# Substitutions in an Antibody Fv Directed at a YopX Domain Protein

The target is a YopX protein domain-containing protein from Calditrichota.

Target sequence: MKHTFLYQEGVWKANGIFSDENRQDIEVNGQMDIRHVKNSWIAESFLEMQLKEPVQIMNRYQIDVPETEQPFLSWTALNMALGPTKGHFVVVGDTIFSLFQTSDGQRGSESFRKIDDQHYHNKGFLIENDKVVSCWEIGWKKNNAE

Starting Fv, with heavy (H:) and light (L:) chains each numbered sequentially and target residues left unprefixed: VH: EVQLVESGGGLVKPGGSLKLSCTASGFEFRYFPFSWVRQTPEKRLEWVAFIRTRGKSKYYPDTVKGRFTISRDNAENTLYLQMSSLKSEDTAIYYCARANFLAMDYWGLGTTLTVSS VL: DIQMTQSPSSLSASLGGRVTITCKASQDVFKYLAWYQHKPGKGPRLLIHYASNLKPGIPSRFSGSGSGRDYSFSISNLEPEDVATYYCLQYLNFQSFGAGTKLELK

The structures and all effects on binding described here are computed predictions, not measurements.

## CDR-H3 and the strand at Gln56

The first round changes H:Leu102, which rests against the target's Gln56, to Gly. Scoring this substitution suggests much better binding, and the variant becomes the reference for comparison. The glycine only grazes Met80, but H:Phe101 gains a backbone-to-backbone hydrogen bond with Gln56, H:Asn100 bonds to the backbone of Pro54, and H:Phe32 packs against Glu53. Removing the leucine probably lets the loop settle against the target strand.

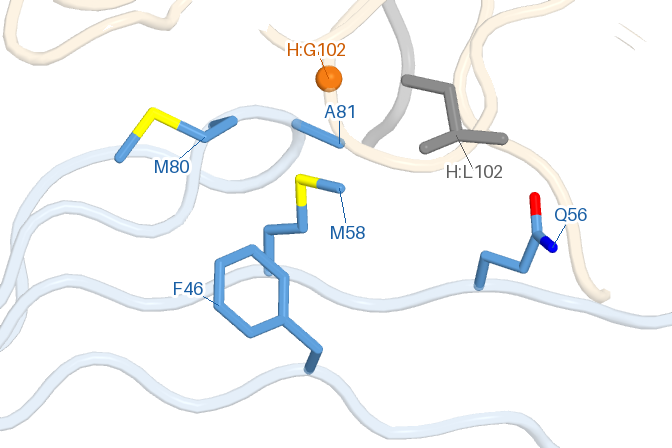
H:Leu102 to Gly near Gln56, Met58 and Met80, with the old side chain in gray, the new in orange and target residues in blue. In every panel, a dashed line is a polar contact in that particular model; the description keeps to bonds found in a majority of the models.

The next round changes H:Phe101 to Gly. Besides its backbone bond, the phenylalanine packs against Gln56 and Met58. Relative to the reference, the predicted interaction is stronger, and the substitution is carried forward. The side-chain packing disappears while the backbone bond survives, and H:Ser57 gains packing against Asp104. This part of the strand seems to reward a close main-chain approach more than hydrophobic bulk.

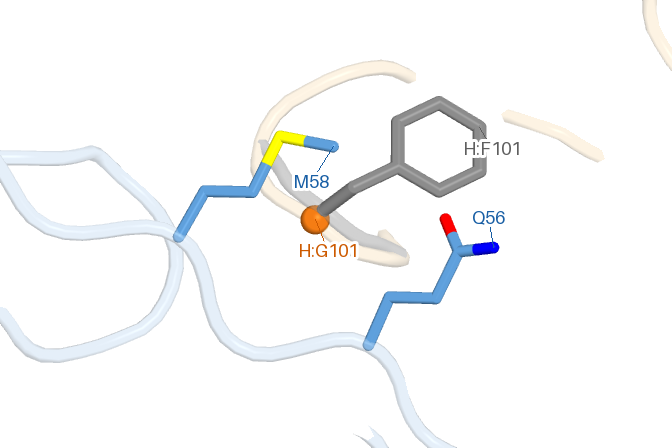
H:Phe101 to Gly beside Gln56 and Met58.

## CDR-L2 and CDR-H1

In CDR-L2, L:Asn53, which has no stable contact with the target, is changed to Lys. The predicted effect on binding is about neutral, and the reference stands. The lysine also finds no partner, so its charge presumably has little to act on.

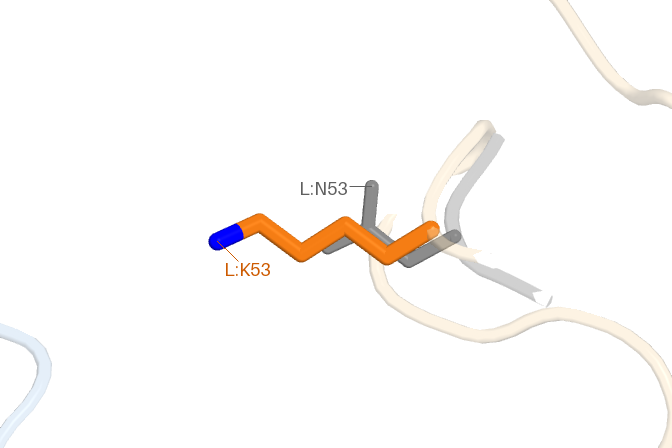
L:Asn53 to Lys, with no target residue near enough to be drawn.

In CDR-H1, H:Tyr31 is changed to Asn. The tyrosine hydrogen-bonds to Asp20 and packs against Asp20, Arg23, Ile26, Met49 and Leu51. The prediction is a large regression, and the tyrosine stays. Asparagine merely brushes Arg23, Leu51 and Val55, while packing is also lost between H:Phe27 and Glu53, H:Arg30 and Asn22, and H:Ser57 and Asp104. A short polar side chain apparently can neither fill this partly hydrophobic site nor reach the aspartate.

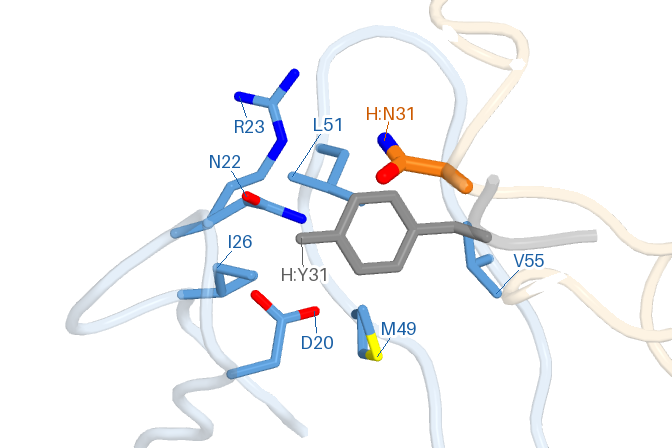
H:Tyr31 to Asn among Asp20, Arg23, Ile26, Met49 and Leu51.

## Contacts at Asp104, Arg23 and Met80

The following round changes H:Ser57 of CDR-H2 to Leu. The serine packs against Asp104 and hydrogen-bonds to it. The variant is predicted to be a roughly equivalent binder and is not adopted. Leucine keeps the packing but cannot form the side-chain bond, which suggests that the bond is worth little or that the larger side chain compensates.

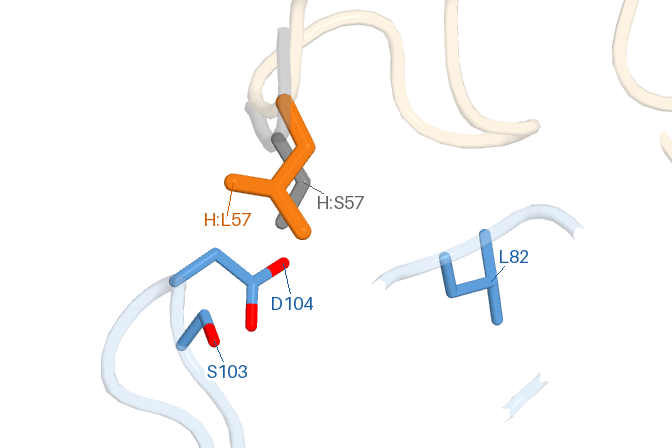
H:Ser57 to Leu near Leu82, Ser103 and Asp104.

One round combines H:Glu28 to Asp, in CDR-H1, with L:Phe94 to Gly, in CDR-L3. The glutamate forms a salt bridge with Arg23, and the phenylalanine lies in marginal contact with Met80. Scoring the pair suggests better binding, and both enter the reference.

The shorter aspartate preserves the salt bridge, while the glycine has no stable target contact. H:Arg52 gives up a salt bridge with Asp104 and bonds to the backbone of Met80. Packing of H:Arg54 on Val133 and of H:Ser57 on Asp104 is lost, and H:Arg30 comes close to the like-charged Arg23. These mixed changes do not clearly explain the gain, and neither substitution can be credited alone.

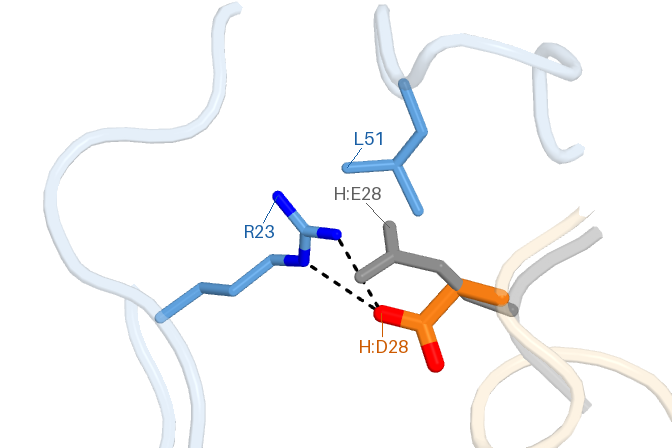
H:Glu28 to Asp beside Arg23 and Leu51.

## CDR-H3 and the acidic side of the site

In CDR-H3, H:Gly101, whose contact is the backbone bond with Gln56, is changed to Tyr. The predicted interaction is weaker than that of the reference, which is retained. Tyrosine keeps the bond and adds packing against Gln56, so the contacts alone do not account for the decline. As with the original phenylalanine, a ring may crowd the loop or restrict its conformation.

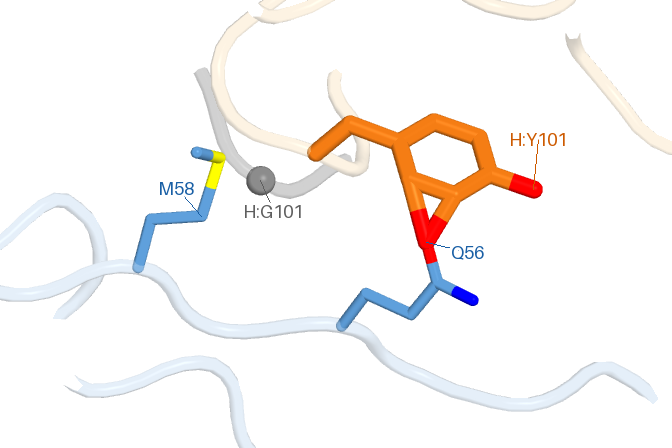
H:Gly101 to Tyr beside Gln56 and Met58.

In CDR-H2, H:Lys56, which forms a salt bridge with Glu128, is changed to Ser. The computed effect on binding is essentially neutral, leaving the reference in place. Serine scarcely reaches Glu128, while H:Arg54 gains packing against Val133 and H:Tyr59 bonds to Asp104. The bridge may contribute little, as is common for charge pairs exposed to water, or the new contacts may offset its loss.

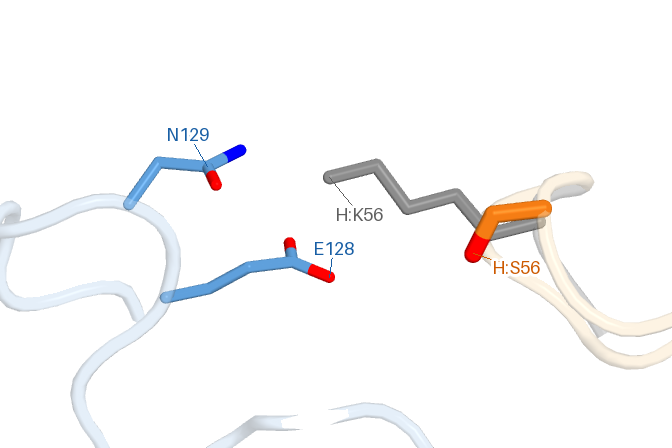
H:Lys56 to Ser near Glu128 and Asn129.

## Contacts at Arg60 and Glu21

In CDR-L1, L:Phe30, which packs against Arg60, is changed to Tyr. The prediction shows no appreciable change from the reference, so phenylalanine remains. Tyrosine packs against the same arginine. Either ring can lie along an arginine side chain, and the added hydroxyl seems to offer nothing further.

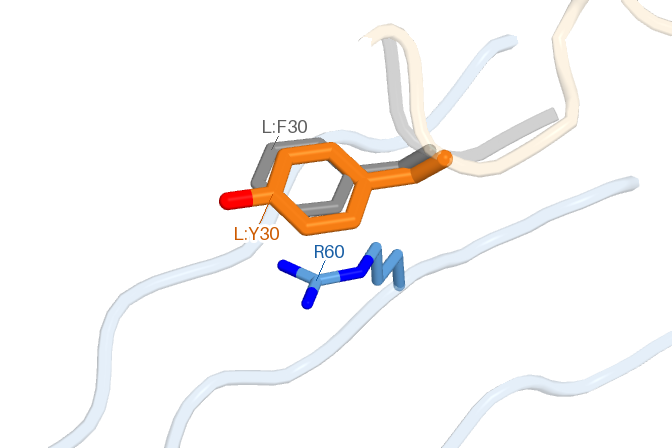
L:Phe30 to Tyr beside Arg60.

Another round changes H:Arg54 of CDR-H2, salt-bridged to Glu21 and Glu128, to Thr. The result is predicted to bind about as well as the reference and is not carried forward. Threonine makes no lasting contact with the target. The bridges thus appear dispensable, perhaps because the cost of stripping water from the charges cancels their attraction.

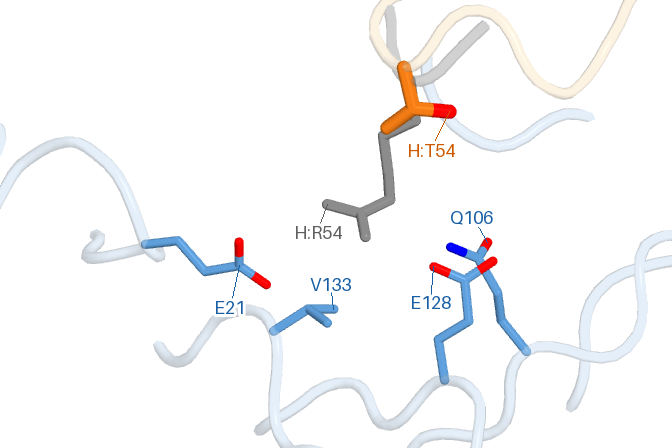
H:Arg54 to Thr near Glu21, Gln106, Glu128 and Val133.

## The heavy-chain loops at Gln56, Asp20 and Glu128

H:Gly101, bonded through its backbone to Gln56, is next changed to Leu. Scoring this substitution suggests much poorer binding, and glycine is kept. Leucine packs against Gln56, but the backbone bond is gone. Its branched side chain may hold the main chains apart, which would explain why it fares worse than tyrosine, where the bond persists.

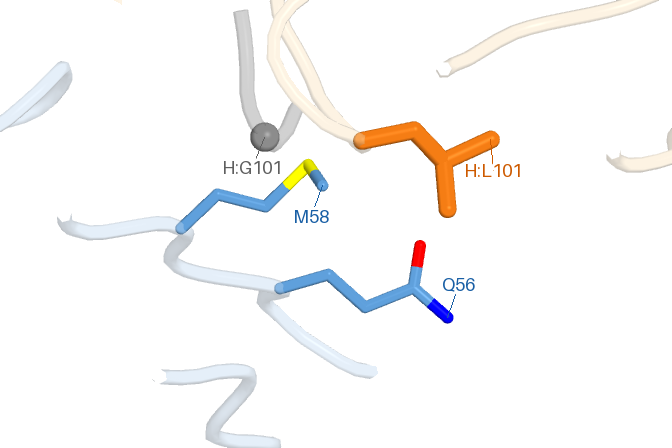
H:Gly101 to Leu beside Gln56 and Met58.

H:Tyr31, which bonds to Asp20 and packs between Arg23 and the hydrophobic Ile26, Met49 and Leu51, is changed to Trp. The modelled interaction is weaker, and the reference is unchanged. Tryptophan retains most of the packing and reaches Phe18, but loses both the Asp20 bond and the contact with Arg23. H:Asp28 also loses its bridge to Arg23, H:Arg30 moves from Asn22 to Asp20 and Gln24, and H:Arg52 bonds to the backbone of Ala81. The larger ring probably preserves much of the burial while disturbing the polar contacts around it.

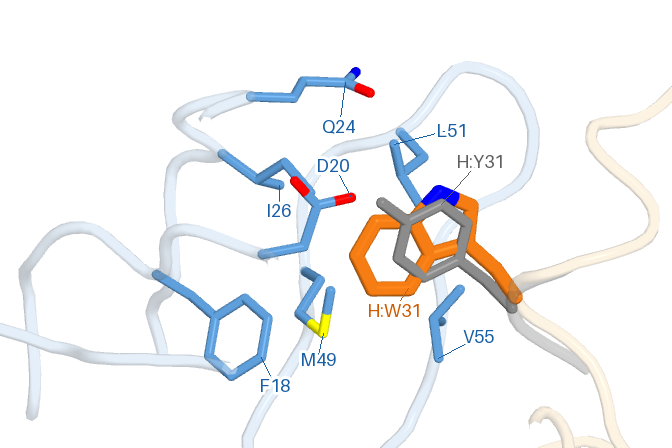
H:Tyr31 to Trp among Phe18, Asp20, Ile26, Met49 and Leu51.

H:Lys56, with its salt bridge to Glu128, is changed to Asn. The expected effect on binding is close to neutral, and lysine stays. Asparagine hydrogen-bonds to Glu128, and H:Arg54 gains packing against Glu128 and Val133. Together with the serine variant, this implies that position 56 does not need a positive charge.

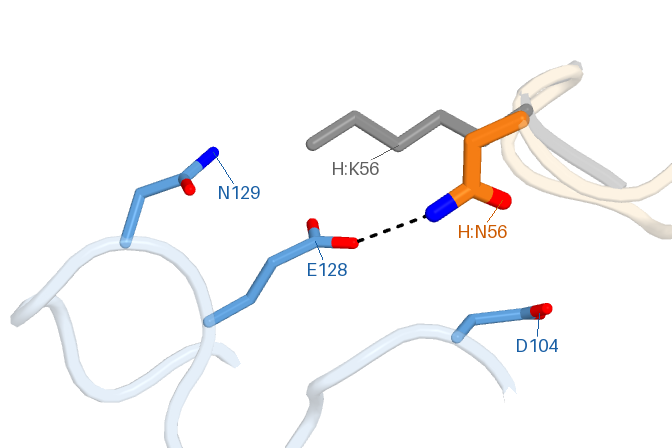
H:Lys56 to Asn near Asp104, Glu128 and Asn129.

H:Tyr31 is changed to Gly, removing the ring that packs against Ile26, Met49 and Leu51 and the hydroxyl that can bond to Asp20. The prediction is a large regression from the reference, which keeps its tyrosine. Glycine makes only glancing contact with Arg23 and Val55. L:Tyr32 loses its bond to Glu44, although H:Arg30 no longer sits near the like charge of Arg23. As with asparagine, the likely cause is a site left unfilled.

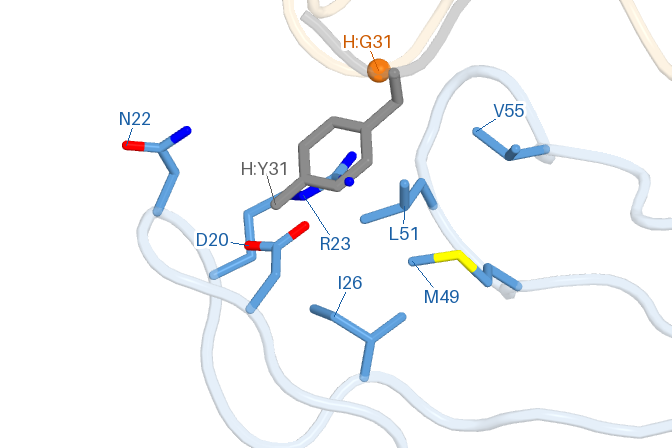
H:Tyr31 to Gly among Asp20, Arg23, Ile26, Met49 and Leu51.

## The resulting interface

The best design overall carries H:Glu28 to Asp, H:Phe101 to Gly, H:Leu102 to Gly and L:Phe94 to Gly. It is predicted to bind far better than the starting Fv, and its interface is modelled with confidence.

Final sequence: VH: EVQLVESGGGLVKPGGSLKLSCTASGFDFRYFPFSWVRQTPEKRLEWVAFIRTRGKSKYYPDTVKGRFTISRDNAENTLYLQMSSLKSEDTAIYYCARANGGAMDYWGLGTTLTVSS VL: DIQMTQSPSSLSASLGGRVTITCKASQDVFKYLAWYQHKPGKGPRLLIHYASNLKPGIPSRFSGSGSGRDYSFSISNLEPEDVATYYCLQYLNGQSFGAGTKLELK

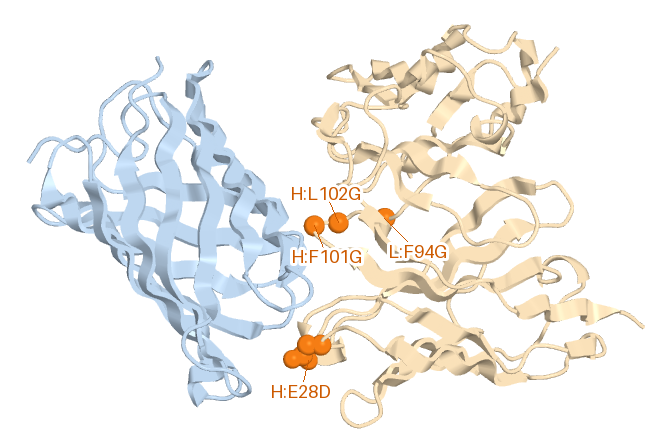
The whole final complex, with the target in pale blue, the binder in pale orange and side chains that differ from the start as orange spheres.

The predictions favor a binder built around two features. One is tyrosine at H:31, with a ring to cover Ile26, Met49 and Leu51 and a hydroxyl to meet Asp20. The other is glycine at H:101 and H:102, which appears to let CDR-H3 lie against Pro54 and Gln56 and bond to their backbone. Aspartate at H:28, facing Arg23, and glycine at L:94 are supported only as a pair.

H:Arg98 at Glu53, and L:Tyr32 and L:Tyr50 at Glu44 and Met58, also form part of the modelled interface, but their importance is untested. Positions H:54, H:56, H:57 and L:53 tolerate the individual substitutions tried, and L:30 accepts phenylalanine or tyrosine. The predictions chiefly argue against bulky side chains at H:101 and H:102, and against shrinking or enlarging the tyrosine at H:31.